Substitutions in a nanobody against an Ekhidna response regulator

The target is a response regulator from Ekhidna sp.: MKLFTIDDDELIHKLYGLYLNDLMSGYRMESFFNGYDAIKYFEDHHSDGFDLPDLIILDINMPIMDGVEFLHQFNTIAPLLSKVPSIFIVTSCLLEEDYLRNLNYVTGVFNKPILKNTLKDMIFNQMQYD

The starting nanobody, numbered sequentially rather than by an antibody scheme, is: QVQLVESGGGLVQAGGSLRLSCAASGSIFPIYSMGWYRQAPGKQRDFLAVIRSNGRAQYADSVKGRFTISRDNAKNTAYLQMNSLKVEDTAVYYCAALESTSISIIYWGQGTQVTVSS

Modelled complex:
Amino acid sequence: MKLFTIDDDELIHKLYGLYLNDLMSGYRMESFFNGYDAIKYFEDHHSDGFDLPDLIILDINMPIMDGVEFLHQFNTIAPLLSKVPSIFIVTSCLLEEDYLRNLNYVTGVFNKPILKNTLKDMIFNQMQYD
Amino acid sequence: QVQLVESGGGLVQAGGSLRLSCAASGSIFPIYSMGWYRQAPGKQRDFLAVIRSNGRAQYADSVKGRFTISRDNAKNTAYLQMNSLKVEDTAVYYCAALESTSISIIYWGQGTQVTVSS
């Protein structure tokens, strides 16, 4: 299991690390603090499924490139990736939840912060939405 | 540095065909991968096809069998042959130049409108 956490808040990345240490062993987590660095990673590692994530936890409000712009850019390169992750948006503001849920590659949208059991469900059972 | 200019768009009836061209300015066209994308109003910009510098092509499932991408490196031009057009193919079509090793999109064209009427 490889996870990307994309959030400008360092404490959120540490929280997810603590949750994952309690939930499982042998995971790999890579942290990005804006959408631009994450997009560049995908562009540079597009052909190696071991380097690509199974899951992304994505914040919307970030400097440099926000989560919506990340998703638009990701949409243009995702068909060229050797593996395409599931994307969960975790954000402090759900005012446009229906818009966010309809963006390509978005599996779910949650209010920040998420609980450990929510992260467990993302990883092991994949949440389904009607 | 490099400019991409699409042409060949227009109005066509369903079942018809169009050929789009993407002319590139600049001397380094042969090293890029060339892509075609489209965007309908209110939608995200979607991948259609890419052709590498060596001529190998990849297509989105939605257009495979109907669209053909090609390139002429001597003319610095990429092409998209679109056959069996459907109303849902109506969009602005964009040419893109990509780094061949990283899939970074370096340049976008301005776009050309394709309208398919029933």
């Amino acid at each position: 299991m490889k996870l990307f956490t994309i959030d400008d808040d360092e404490l959120i990345h540490k929280l997810y690390g603590l949750y994952l240490n309690d939930l499982m062993s042998g995971y790999r987590m890579e942290s990005f603090f804006n959408g631009y660095d994450a997009i560049k990673y995908f562009e540079d590692h597009h052909s190696d499924g071991f380097d690509l994530p199974d899951l992304i936890i994505l914040d919307i409000n970030m400097p440099i490139m926000d989560g919506v712009e990340f998703l638009h850019q990701f949409n243009t390169i995702a068909p060229l990736l050797s593996k395409v992750p599931s994307i969960f948006i975790v954000t402090s503001c759900l005012l446009e939840e229906d818009y966010l849920r309809n963006l390509n590659y978005v599996t779910g949208v949650f209010n920040k912060p998420i609980l450990k059991n929510t992260l467990k469900d993302m990883i092991f059972n994949q949440m389904q939405y009607d | 540095q490099v400019q991409l200019v699409e042409s060949g768009g227009g109005l066509v009836q369903a079942g018809g065909s169009l050929r789009l061209s993407c002319a590139a300015s600049g001397s380094i066209f042969p090293i890029y991968s060339m892509g075609w994308y489209r965007q309908a109003p209110g939608k995200q910009r979607d991948f259609l096809a890419v052709i590498r510098s060596n001529g190998r092509a990849q297509y989105a499932d939605s257009v495979k069998g109907r669209f053909t991408i090609s390139r002429d490196n001597a003319k610095n031009t990429a092409y998209l042959q679109m056959n069996s057009l459907k109303v849902e193919d109506t969009a602005v079509y964009y040419c893109a130049a990509l780094e061949s090793t990283s899939i970074s999109i370096i340049y976008w064209g301005q776009g050309t409108q394709v309208t398919v009427s029933s």

All complexes here are computed models, and the binding outcomes drawn from them are predictions, not measurements.

The predicted outcome for p.Ile103Pro, with the starting nanobody as the baseline, is a large loss. Ile103, in the binder's CDR3 loop, rests against target Glu43, His46, Ile77 and Leu80. With proline there, the model finds no reliable way to dock the binder. Proline offers less hydrophobic reach and constrains the backbone, and either change could be responsible.

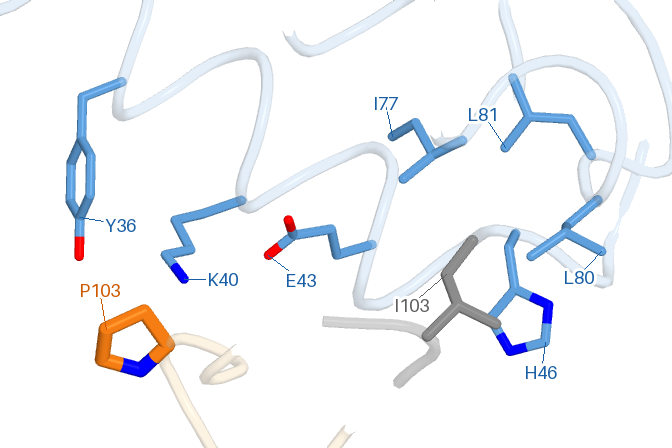
Close-up of p.Ile103Pro laid onto the baseline pose, with the old side chain gray, the new one orange and target residues, including Glu43, His46, Ile77 and Leu80, blue. The close-ups each come from a single predicted structure, whose polar contacts are dashed; some don't hold up in repeat predictions, and the text doesn't count them.

With p.Ser102Phe on the binder, predicted binding is sharply down from the baseline. Ser102 in CDR3 only grazes target Glu43, Asp44 and His46, and the phenylalanine design has no dependable bound position. A large aromatic ring is probably hard to accommodate beside this polar, acidic patch.

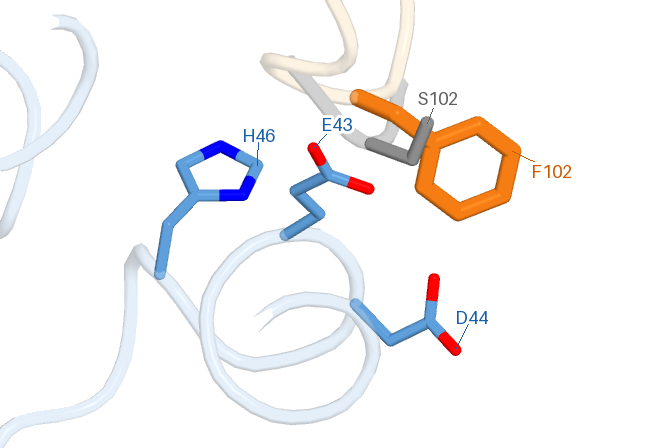
Binder p.Ser102Phe with target Glu43, Asp44 and His46.

Consider p.Leu98Tyr. Relative to the baseline, predicted affinity is greatly lowered. Leu98, early in CDR3, makes only glancing contact with target Leu80, yet the tyrosine design cannot be placed with confidence. So slight a contact does not explain the loss, though the leucine may help shape the loop.

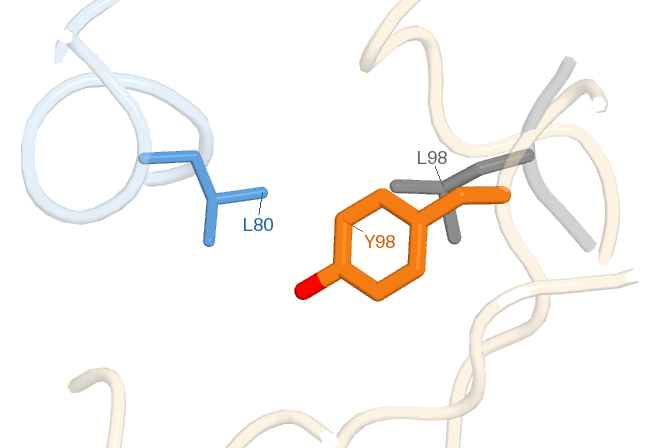
Binder p.Leu98Tyr with target Leu80.

The modelled effect of p.Gln58Asn is reduced target engagement relative to the baseline. Gln58 in CDR2 hydrogen-bonds to the backbone of target Pro79, whereas asparagine makes no lasting contact. Elsewhere, binder Val50 gains contact with target Leu80, and binder Asp46 loses its hydrogen bond to target Asn75. Asparagine carries the same amide on a chain one carbon shorter, which suggests that reach matters here.

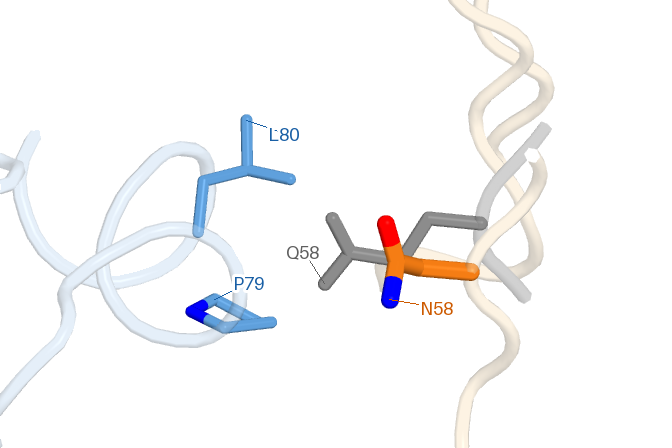
Binder p.Gln58Asn with target Pro79 and Leu80.

Swap in p.Ser104Tyr and the nanobody is predicted to end up a weaker binder than the baseline. The hydroxyl of CDR3 Ser104 hydrogen-bonds to target Glu43, while tyrosine merely lies against that residue. The ring may be too bulky to fit in a way that makes up for the lost bond.

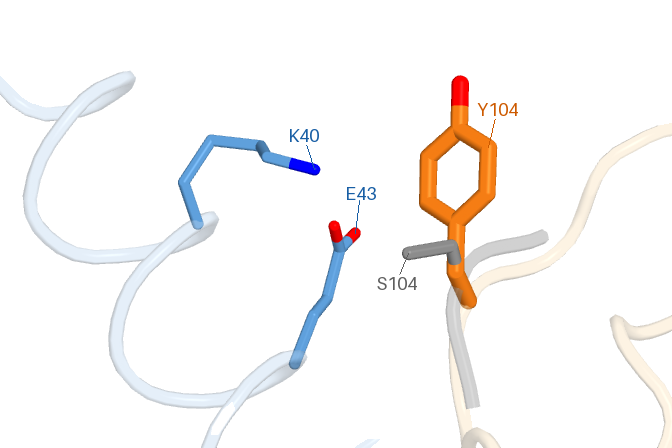
Binder p.Ser104Tyr with target Lys40 and Glu43.

Against the target, the form carrying p.Leu98Pro and p.Ser104Asn is predicted to perform far worse than the baseline. Binder Leu98 originally brushes target Leu80 and binder Ser104 bonds to target Glu43, but the new design yields no trustworthy complex. Proline might distort the base of CDR3, and asparagine might fit poorly beside the glutamate. Their effects cannot be separated.

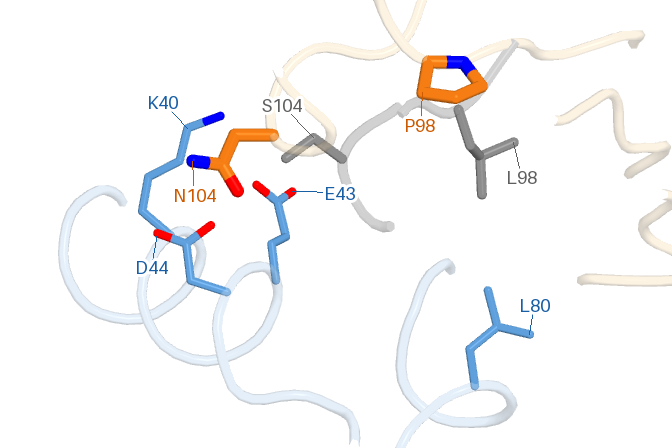
Binder p.Leu98Pro and p.Ser104Asn laid onto the baseline pose, with target Lys40, Glu43, Asp44 and Leu80.

The computed outcome for p.Ile103Leu with p.Ile105Thr, compared with the baseline, is a large loss. Binder Ile103 sits against the patch around target Ile77 and Leu80, while binder Ile105 only skims target Glu43 and Thr76. After the substitutions, the binder's placement is uncertain. One moves a side-chain branch and the other adds polarity, and this design alone cannot say which matters.

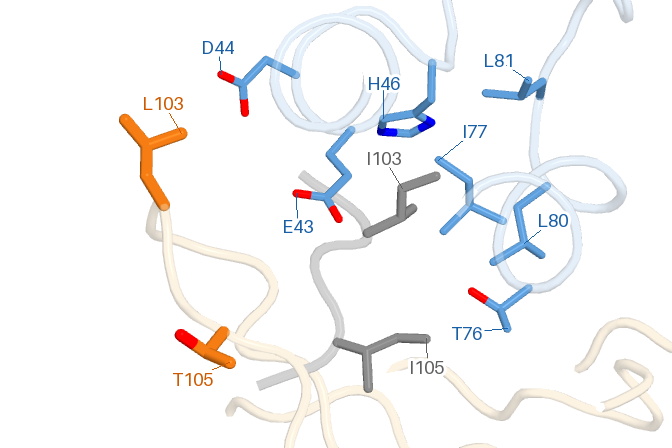
Binder p.Ile103Leu and p.Ile105Thr laid onto the baseline pose, with target residues including Glu43, Thr76, Ile77 and Leu80.

With p.Ile103Tyr on the binder, expected binding falls far below the baseline. No convincing bound arrangement replaces the isoleucine's contacts with target Glu43, His46, Ile77 and Leu80. Tyrosine has ample nonpolar surface, so the site seems to need a particular size and shape as well.

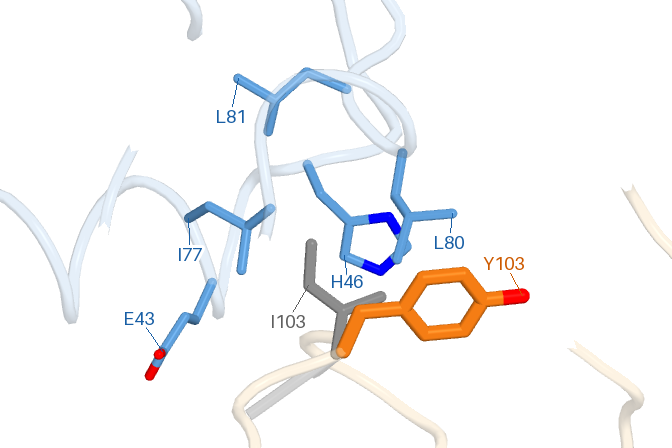
Binder p.Ile103Tyr laid onto the baseline pose, with target Glu43, His46, Ile77, Leu80 and Leu81.

Consider p.Ile105Pro. Relative to the baseline, predicted affinity is raised. The isoleucine lightly touches target Glu43 and Thr76, and the proline has no persistent target contact, but the interface shifts around it. Binder Ser102 and the backbone of binder Ser104 gain hydrogen bonds to target Glu43. Binder Gln58 trades its bond to the backbone of target Pro79 for packing against target Leu80, and binder Tyr37 loses its bond to the backbone of target Thr76. Proline plausibly holds CDR3 in a shape that suits the glutamate. This design becomes the baseline.

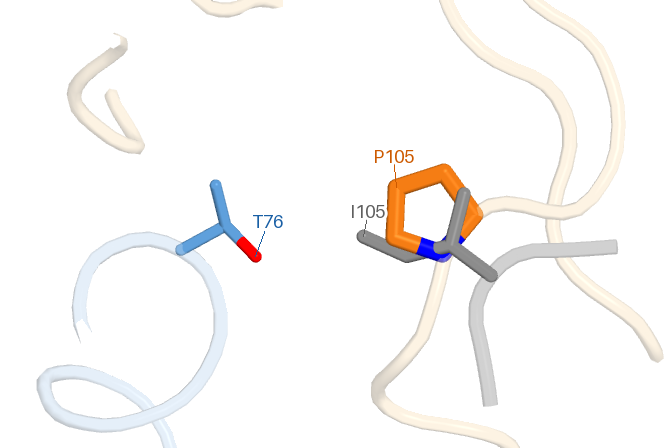
Binder p.Ile105Pro with target Thr76.

The substitution p.Glu99Arg leaves modelled target engagement comparable to the new baseline. Neither side chain at this CDR3 position keeps a steady hold on the target, which may be why reversing the charge matters so little. The baseline retains Glu99.

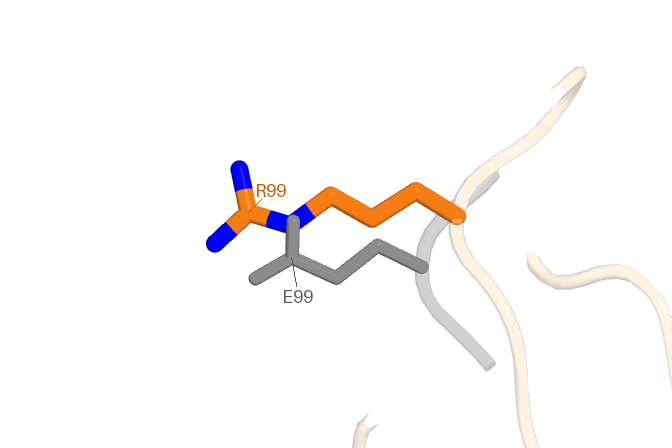
Binder p.Glu99Arg, with no target residue near enough to be drawn.

Swap in p.Ser102Ile and p.Ile103Leu and the nanobody is expected to bind far more weakly than the baseline. Beforehand, binder Ser102 and the backbone of binder Ile103 hydrogen-bond to target Glu43, and the Ile103 side chain occupies its usual patch. Afterwards, no reliable complex emerges. Added bulk at 102 or altered branching at 103 could each upset this stretch of the loop.

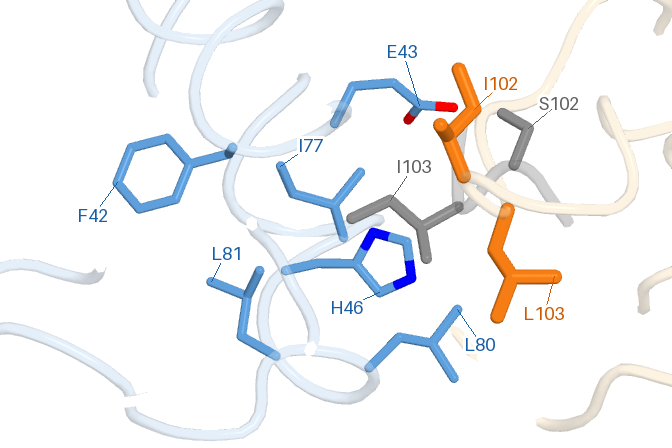
Binder p.Ser102Ile and p.Ile103Leu laid onto the baseline pose, with target residues including Glu43, His46, Ile77 and Leu80.

Against the target, the form carrying p.Thr101Ser and p.Ser104Val is predicted to perform better than the baseline. Binder Thr101 hardly meets target His46, whereas Ser101 forms a backbone hydrogen bond to it. At binder position 104, valine packs against target Glu43 in place of serine's side-chain and backbone hydrogen bonds. Binder Ile103 also exchanges packing on target Glu43 for contact with target Leu81, a better chemical match. The loop may be settling more snugly, although neither substitution can be credited alone. Both are carried forward.

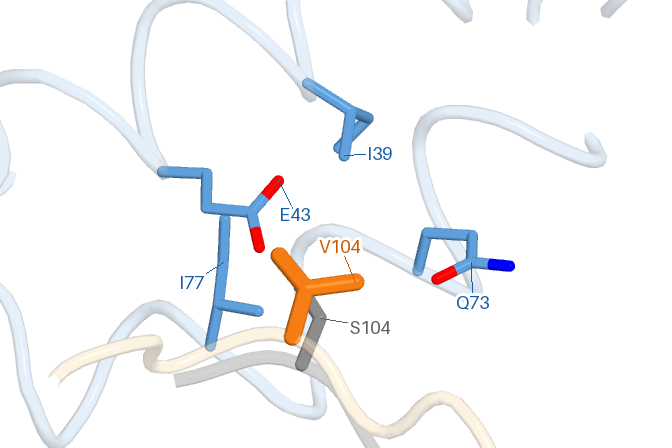
Binder p.Ser104Val with target Ile39, Glu43, Gln73 and Ile77.

The predicted outcome for p.Val50Tyr with p.Ser102Asp, against this updated baseline, is a large loss. Val50 in CDR2 lies against target Leu80, and binder Ser102 both touches and hydrogen-bonds to target Glu43. The substituted binder has no well-defined position on the target. Tyrosine could crowd the leucine and aspartate could repel the glutamate, but neither is tested separately.

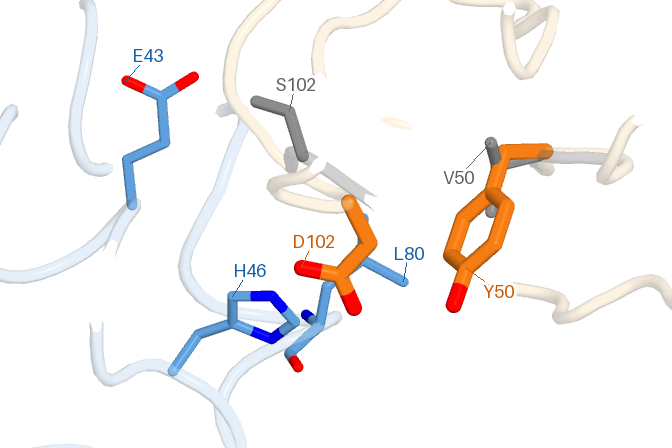
Binder p.Val50Tyr and p.Ser102Asp laid onto the baseline pose, with target Glu43, His46 and Leu80.

With p.Ile103Leu alone on the binder, predicted binding is steeply down from the baseline. Ile103 now nestles against target His46, Ile77, Leu80 and Leu81, and the leucine design cannot be docked reliably. The two side chains are isomers, so the position of the branch appears to matter, through packing or backbone preference. This substitution could also be enough to account for the earlier losses that included it.

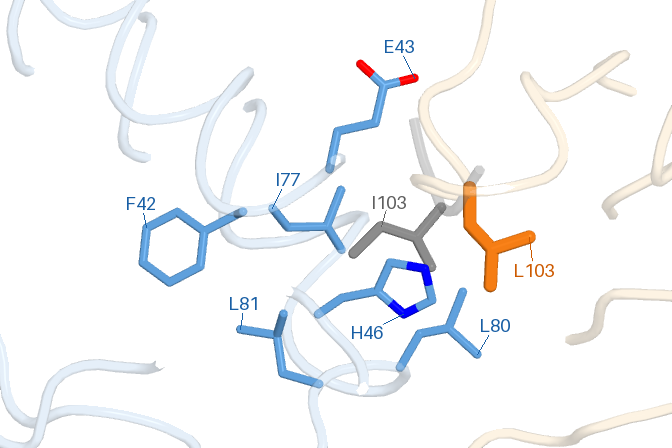
Binder p.Ile103Leu laid onto the baseline pose, with target residues including His46, Ile77, Leu80 and Leu81.

Consider p.Ser102Gly. Relative to the baseline, computed affinity is raised. Serine's hydrogen bond and packing with target Glu43 give way to faint contact with target Glu43 and His46. In exchange, the backbones of binder Ile103 and Val104 gain hydrogen bonds to that glutamate. Glycine's small size and conformational freedom probably let the loop turn its backbone amides toward the carboxylate. The substitution is kept.

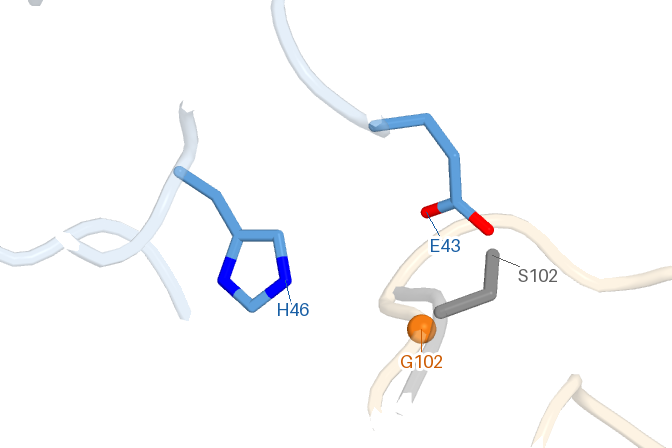
Binder p.Ser102Gly with target Glu43 and His46.

The best design overall carries p.Thr101Ser, p.Ser102Gly, p.Ser104Val and p.Ile105Pro, and is predicted to bind far better than the starting nanobody: QVQLVESGGGLVQAGGSLRLSCAASGSIFPIYSMGWYRQAPGKQRDFLAVIRSNGRAQYADSVKGRFTISRDNAKNTAYLQMNSLKVEDTAVYYCAALESSGIVPIYWGQGTQVTVSS

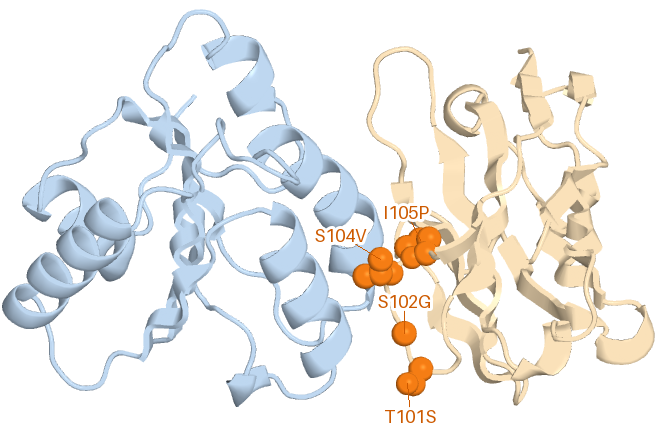
The whole final complex, with the target pale blue, the binder pale orange and side chains that differ from the start as orange spheres.

Against this target, the predictions favor a CDR3 that sets Ile103 against target His46, Ile77, Leu80 and Leu81 while offering backbone hydrogen bonds to target Glu43 and His46. Around that isoleucine they favor compact residues: glycine at 102, proline at 105, and serine at 101 paired with valine at 104, which rests on target Ile39 and Glu43. Loop shape appears to count for more here than keeping every side-chain hydrogen bond.

The rest of the modelled interface comes from unchanged residues. Binder Phe47, Val50 and Gln58 gather around target Leu80, and binder Tyr37 lies against target Thr76. Binder Gln44 hydrogen-bonds to target His72 and Asn104, while binder Asp46 and the Arg45 backbone bond to target Asn75. The framework positions among these are untested, so their preferences remain open.

The predictions argue against proline, tyrosine or even leucine at binder position 103, against the aromatic rings tried at 98, 102 and 104, and against shortening Gln58. Tyrosine at 50 and aspartate at 102 are disfavored together. Position 99 accepts either glutamate or arginine in the design tested, although binder Glu99 lies near the like charge of target Glu43 in the final model.